Biochemist: The target is a yippee-like protein from Mesangiospermae, possibly one domain of it: MAEVVGPRIYSCYNCRNHVCLHDDIISKAFQGRHGRAFLFSHAMNIVVGPKEDRQLMTGLHTVADIYCGDCREVLGWKYERAYEETQKYKEGKFIFEKSKITKENW
The first parent is a minibinder of 83 residues: SKIERELMKFMLEKIKEHSKKVTGYEAMQDARKYVVQKYAKEAKEKFPGKDEIIEKVAEFLEKEYAKHYSVEGFIAAIEKLLQ

This is the structural model for those sequences.
Amino acid sequence: MAEVVGPRIYSCYNCRNHVCLHDDIISKAFQGRHGRAFLFSHAMNIVVGPKEDRQLMTGLHTVADIYCGDCREVLGWKYERAYEETQKYKEGKFIFEKSKITKENW
Amino acid sequence: SKIERELMKFMLEKIKEHSKKVTGYEAMQDARKYVVQKYAKEAKEKFPGKDEIIEKVAEFLEKEYAKHYSVEGFIAAIEKLLQ
Repeated sequence: MAEVVGPRIYSCYNCRNHVCLHDDIISKAFQGRHGRAFLFSHAMNIVVGPKEDRQLMTGLHTVADIYCGDCREVLGWKYERAYEETQKYKEGKFIFEKSKITKENW
Repeated sequence: SKIERELMKFMLEKIKEHSKKVTGYEAMQDARKYVVQKYAKEAKEKFPGKDEIIEKVAEFLEKEYAKHYSVEGFIAAIEKLLQ
């Protein structure tokens, strides 16, 4: 029997709730309020906040902050809508700020 | 060259104006490519017949922007270069 290697999990910096997976990273080349941020295809154990329209360097987007489901720490944001065609790949995807997540046992 | 410098000034000022309208967080790699390409296109419209030189300036600006985590740092670096 081959040894089972589980997924590489990121947890909430504050309470260690599991929030996203390393294998779900789409891009590591994002910038958040507190430094580097990673774009993920999926998120878990989070709450999506109110939608807000914001002008980003890449045009108008609708975004919502995302919160840890357990401790309510703000961890990043969700791209709800992108109005520029070149930016549509972000829709439905999640930003986690690197300073707000930590590696869980890897 | 003089024309490269003029094109760089034009594109940098457009990027500065663009960045003043930003109210949210940025995708660094997408932002670099998007704004440089957007204003390279505007430069090609404003300066017909200069496409090749504009593309060289755009490549330079993308490369320099990639050295910075913020548009503000990038702008400051290019402004020092243009002094």
Which part of the target matters here?

Structural biologist: A patch built from several segments. Target loops supply A29, F30, Q31, G32, L56, M57, T58, G59 and E84; strands supply R54, Q55, H61, W77 and Y79; a helix adds Q87, Y89 and K90. So there are greasy and aromatic side chains, a few charges, and some exposed backbone. One caution: every structure and every effect on binding discussed here is computed, and none has been measured.

Biochemist: Round one is A31M/Y34I/Y69K. Binder positions 31 and 34 are in helix 2, and 69 is in a loop. Does this variant bind the target less well than the parent?

Structural biologist: Yes, less well, by prediction. The parent stays. Neither it nor the variant is placed reliably on the target, so no contacts can be compared. The mutations enlarge A31, swap the aromatic Y34 for a smaller greasy residue and put a positive charge at 69, but nothing here explains the result or separates the three.

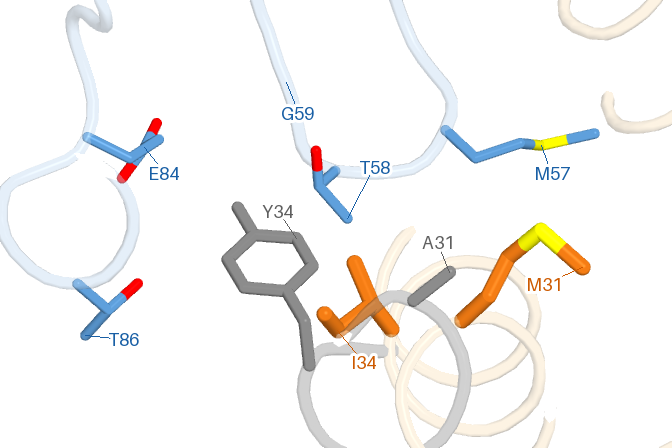
Close-up of A31M and Y34I, with the old side chains gray, the new ones orange and the target's residues blue, including M57, T58 and E84. Dashes in these pictures mark polar contacts in a single prediction; the description keeps to bonds found in a majority of the models.

Biochemist: Next is E26D/Y69K on that same parent. Position 26 is in the loop before helix 2. What is the expected binding outcome?

Structural biologist: Probably improved binding, so this becomes the parent. The binder now has a trusted placement. D26 pairs its charge with target K90, hydrogen-bonds to T58 through its side chain, sits against L56 and T58, and shares a backbone-to-backbone hydrogen bond with Q31. K69 has no lasting contact. Aspartate keeps glutamate's charge on a shorter side chain, which may suit this spot, but the two mutations came together.

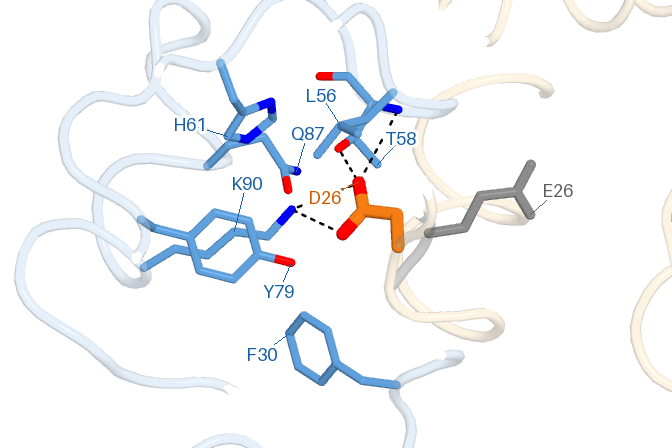
Close-up of E26D, with target residues including F30, L56, T58 and K90.

Biochemist: Now Y25S/A31L, one mutation in the loop and one in helix 2. Is this variant going to bind the target worse?

Structural biologist: Yes, worse, according to the model, and the parent is kept. In the parent, Y25 lies against target G32, R33 and W77, while A31 touches M57. The variant loses its reliable placement. Serine gives up the aromatic surface near W77 and leucine adds bulk near M57; either could plausibly hurt, and this round can't say which does.

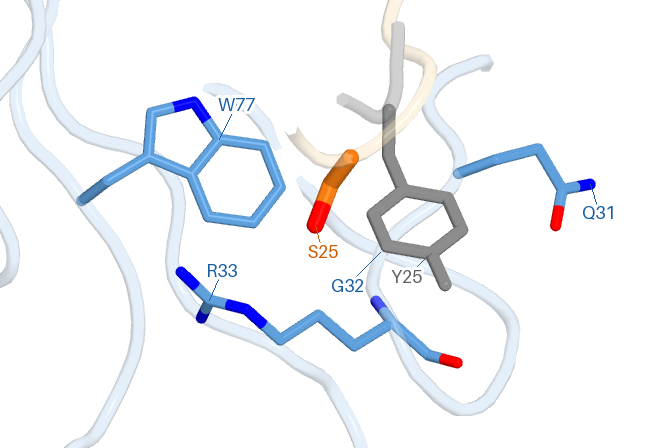
Close-up of Y25S, with target residues Q31, G32, R33 and W77.

Biochemist: Then A31M by itself. Does it bind the target less well than the parent?

Structural biologist: Yes, it is predicted to bind less well, and the parent remains. A31 is a small residue resting on target M57. With methionine there, the placement is no longer dependable. As this is a single mutation, the loss belongs to it, and the likely reason is size: the longer side chain may not fit where alanine does.

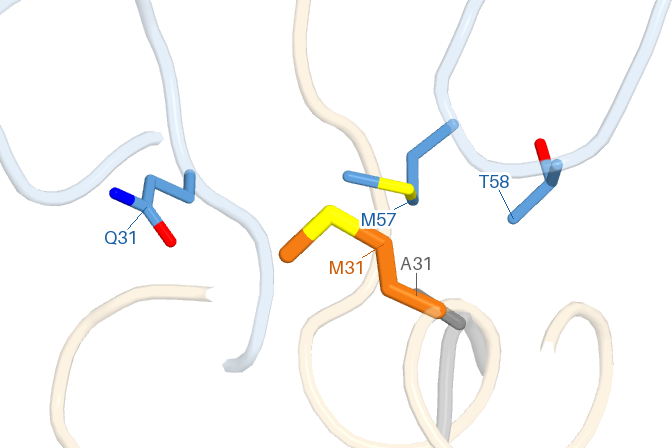
Close-up of A31M, with target residues Q31, M57 and T58.

Biochemist: Y25G/A27S/F60Y comes next: two loop positions, plus one in helix 3. What is the expected binding outcome?

Structural biologist: Probably much improved binding, and this is the new parent. Y25's contacts with G32, R33 and W77 go, but the backbone of G25 now hydrogen-bonds with Q31, Y79 and K90. S27 still touches F30, as A27 did, and position 60 has no lasting contact before or after. Nearby, V22 reaches Q55, and D26's side chain now hydrogen-bonds to the backbone of M57 rather than that of T58. Losing the bulky side chain may let the loop come closer, though the three mutations aren't separated.

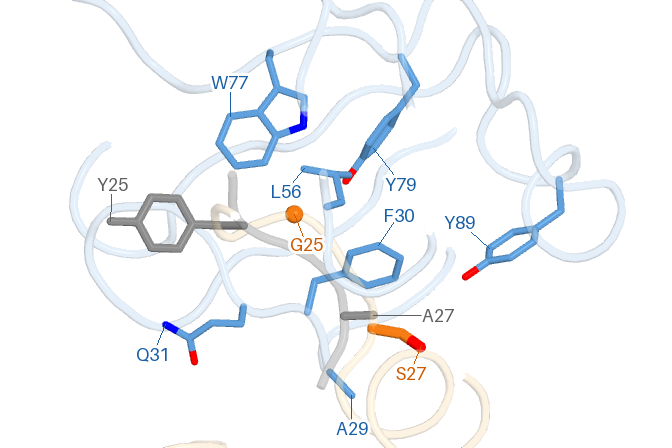
Close-up of Y25G and A27S, with target residues including F30, Q31, W77 and Y79.

Biochemist: On that parent, S19R/S27W. Position 19 is in helix 1 and 27 is in the loop. Is this variant going to bind the target worse?

Structural biologist: Yes, much worse, by prediction; the parent holds. S19 only grazes target M57, while S27 sits against F30. The variant has no trustworthy placement. Tryptophan might look like a partner for F30, but it is far larger than serine and may not fit. Arginine at 19 could also contribute.

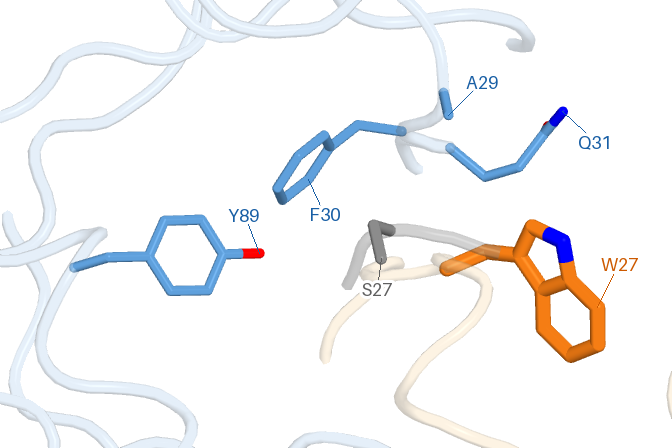
Close-up of S27W, with target residues A29, F30, Q31 and Y89.

Biochemist: D26N/D30S/Y34E changes the loop and two helix 2 positions. Does it bind the target less well than the parent?

Structural biologist: Yes, far less well in the prediction, so the parent stays. D26 is the most connected residue, with its salt bridge to K90 and its hydrogen bonds to M57 and T58. D30 hydrogen-bonds to Q87 and Y89, and Y34 lies along M57, T58 and E84. None of this can be relied on in the variant. The charges are a plausible reason: asparagine can't form the salt bridge, and E34 would put a negative charge near E84. The shares can't be divided.

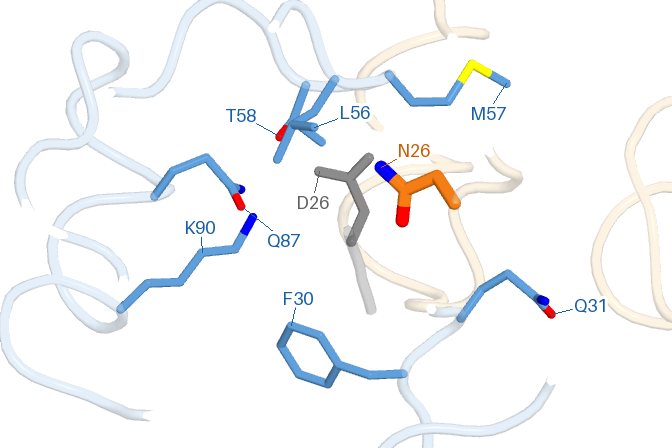
Close-up of D26N, with the variant laid onto the earlier design's pose and target residues including Q31, M57, T58 and K90.

Biochemist: D26V/S27N alters two neighbors in the loop. What is the expected binding outcome?

Structural biologist: Probably much diminished binding, and the parent is unchanged. Valine can offer neither the charge for K90 nor side-chain hydrogen bonds to M57 and T58. S27's contact with F30 is also lost from view, since the placement is again unreliable. Losing the polar, charged group at 26 is the likelier culprit, but N27 came along with it.

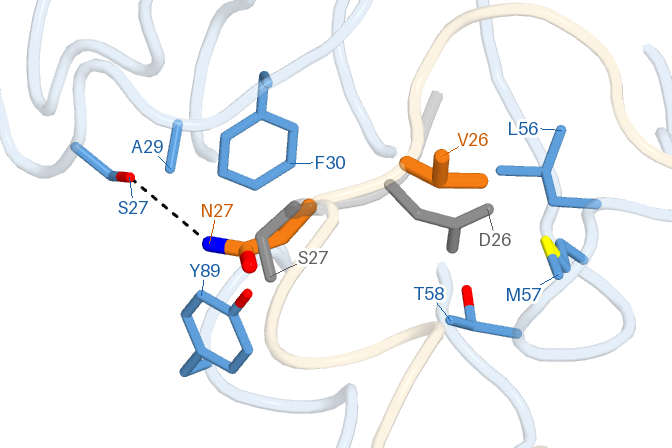
Close-up of D26V and S27N, with target residues including F30, L56, M57 and T58.

Biochemist: K21Q/Y34L pairs a helix 1 position with one in helix 2. Is this variant going to bind the target worse?

Structural biologist: Yes, worse, the model suggests, and the parent is retained. This time the placement survives. L34 still covers M57 and T58 but no longer meets E84, and position 21 loses a faint touch on Q55. Elsewhere, H18 lets go of M57 and V22 of Q55. New contacts appear from D26 to the backbone of T58, M28 to F30 and D30 to T58, without making up for the losses. Leucine keeps the grease but lacks tyrosine's ring and hydroxyl, which may matter here.

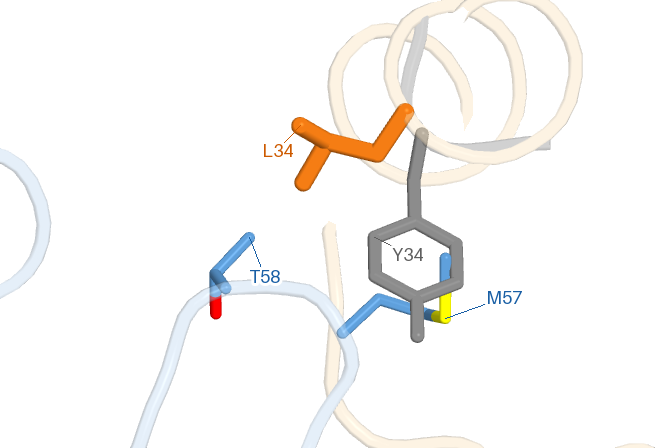
Close-up of Y34L, with the old binder laid onto the new pose and target residues M57 and T58.

Biochemist: G25A/M28I changes the loop and the start of helix 2. Does it bind the target less well than the parent?

Structural biologist: Yes, less well, as predicted, and the parent carries on. A25 keeps its backbone hydrogen bond to Y79 and touches W77, but loses those with Q31 and K90. I28 keeps its contacts with A29 and adds F30 and Q31. D26 gains the backbone of T58, while V22 loses Q55. Even one extra methyl at 25 may disturb the close backbone fit, although M28I could share the blame.

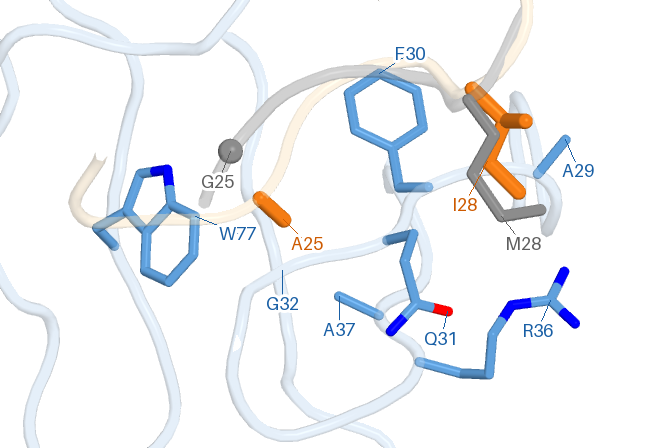
Close-up of G25A and M28I, with target residues including A29, F30, Q31 and W77.

Biochemist: G25I/V35F is next, with 35 in helix 2. What is the expected binding outcome?

Structural biologist: Probably much diminished binding; the parent stays in place. G25 holds target backbone and V35 touches M57, but the variant can't be placed with confidence. Both mutations add bulk at a contact point. Isoleucine is much larger than glycine, so crowding at 25 is a reasonable guess, not an isolated cause.

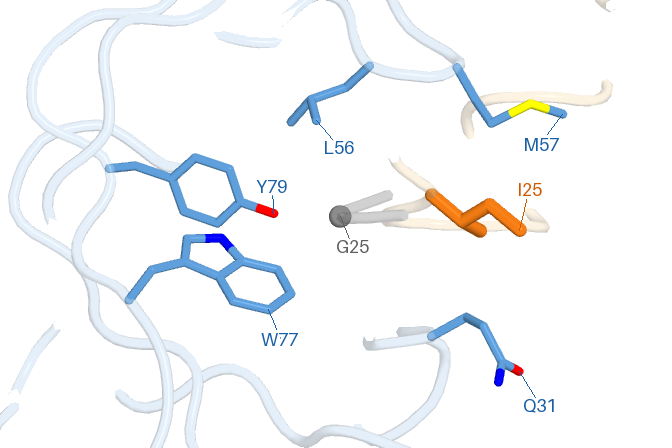
Close-up of G25I, with target residues including Q31, M57, W77 and Y79.

Biochemist: K20R/A31M/V71I touches helices 1, 2 and 4. Is this variant going to bind the target worse?

Structural biologist: Yes, much worse, by prediction, so the parent is kept. K20 has no lasting contact, whereas A31 and V71 both rest on M57. The placement is lost. Methionine at 31 already hurt alone on an earlier parent, so its size is a fair suspect, but V71I also adds bulk beside M57.

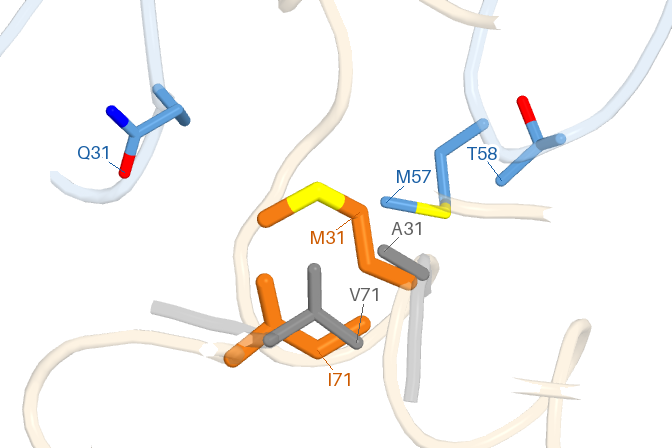
Close-up of A31M and V71I, with target residues Q31, M57 and T58.

Biochemist: Y34E/V35I changes adjacent residues in helix 2. Does it bind the target less well than the parent?

Structural biologist: Yes, far less well, the model predicts, and the parent remains. Y34 spans M57, T58 and E84, and V35 adds to the contact with M57. The variant has no dependable placement. Glutamate swaps an aromatic ring for a negative charge close to E84, so repulsion is a likely factor. V35I is a milder change, but it isn't cleared.

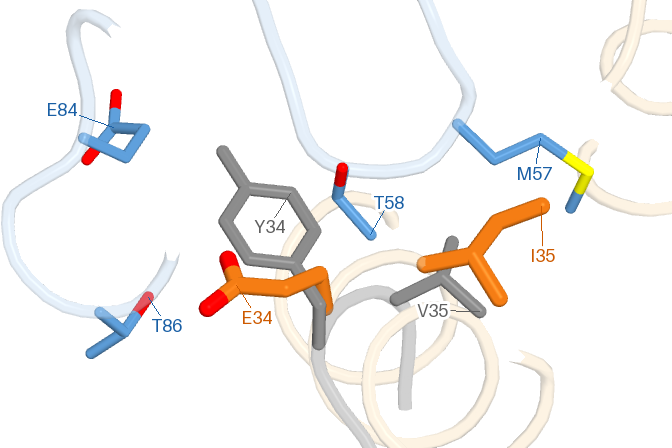
Close-up of Y34E and V35I, with target residues M57, T58, E84 and T86.

Biochemist: A31M alone again, now on the current parent. What is the expected binding outcome?

Structural biologist: Probably much diminished binding, and the parent stands. Here the placement holds, so the cost is visible. M31 still touches M57 and even adds Q31, and D26 gains the backbone of T58. But T23 loses its backbone pairing with Q55, Y34 loses E84, and V71 loses M57. The larger side chain seems to gain contact for itself while pushing its neighbors off theirs.

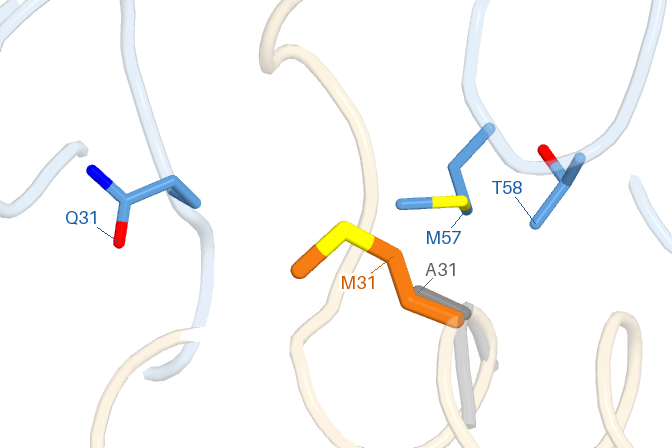
Close-up of A31M on the later parent, with target residues Q31, M57 and T58.

Biochemist: S19M/S27W, in helix 1 and the loop. Is this variant going to bind the target worse?

Structural biologist: Yes, much worse, in the prediction, with the parent unchanged. S27's contact with F30 and S19's faint one with M57 give way to an unreliable placement. S27W has now failed beside two different residues at 19, which fits tryptophan being too big there, though it was never tried alone.

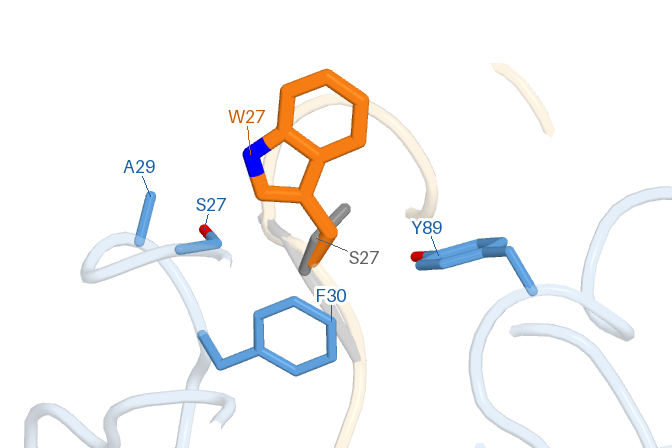
Close-up of S27W, with target residues A29, F30 and Y89.

Biochemist: E45K reverses a charge in helix 2. Does it bind the target less well than the parent?

Structural biologist: No, it is predicted to bind better, and it becomes the parent. Neither E45 nor K45 has a lasting contact with the target, so the contacts don't explain the gain. The mutation is alone, so the predicted benefit is its own, but the reason stays open.

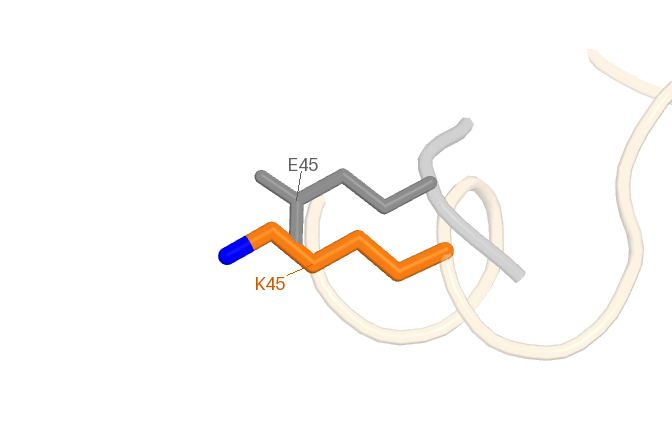
Close-up of E45K, where no target residue is close enough to be drawn.

Biochemist: So which design ends up best overall?

Structural biologist: That last one, with E26D, Y69K, Y25G, A27S, F60Y and E45K together. It is predicted to bind far better than the starting design: SKIERELMKFMLEKIKEHSKKVTGGDSMQDARKYVVQKYAKEAKKKFPGKDEIIEKVAEYLEKEYAKHKSVEGFIAAIEKLLQ

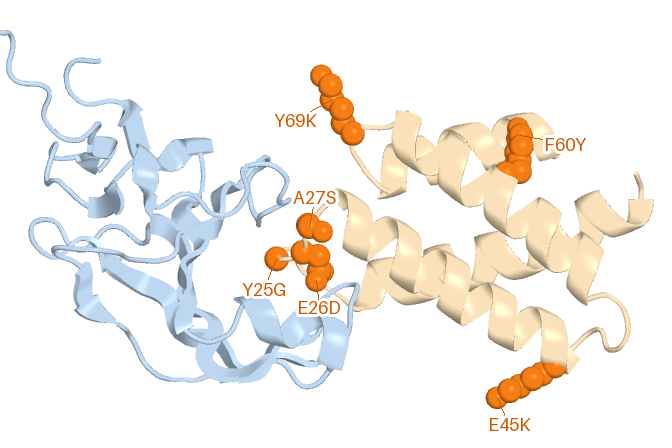
The whole final complex, with the target pale blue, the binder pale orange and the side chains that differ from the start shown as orange spheres.

Biochemist: What does this target want from a binder?

Structural biologist: The predictions favor a close-fitting loop leading into a helix. At 26 they favor aspartate, whose charge meets K90 and whose side chain also bonds to M57 and T58; the versions with asparagine or valine fared much worse, always with company. At 25 they favor glycine, which brings the backbone up to Q31, Y79 and K90; serine, alanine and isoleucine all came with losses, again never alone. At 27, a small residue beside F30 looks best.

On the helix, keep 31 small. Alanine against M57 is the firmest lesson, because methionine failed there twice by itself. At 34, tyrosine suits M57, T58 and E84; avoid glutamate near E84, and expect leucine to be a weaker substitute. D30 deserves keeping for Q87 and Y89, while H18, V22, V35 and V71 complete the cover over M57, though none of these was tested alone. Finally, E45K is a reminder that a mutation away from the interface can help a prediction for reasons the contacts don't show.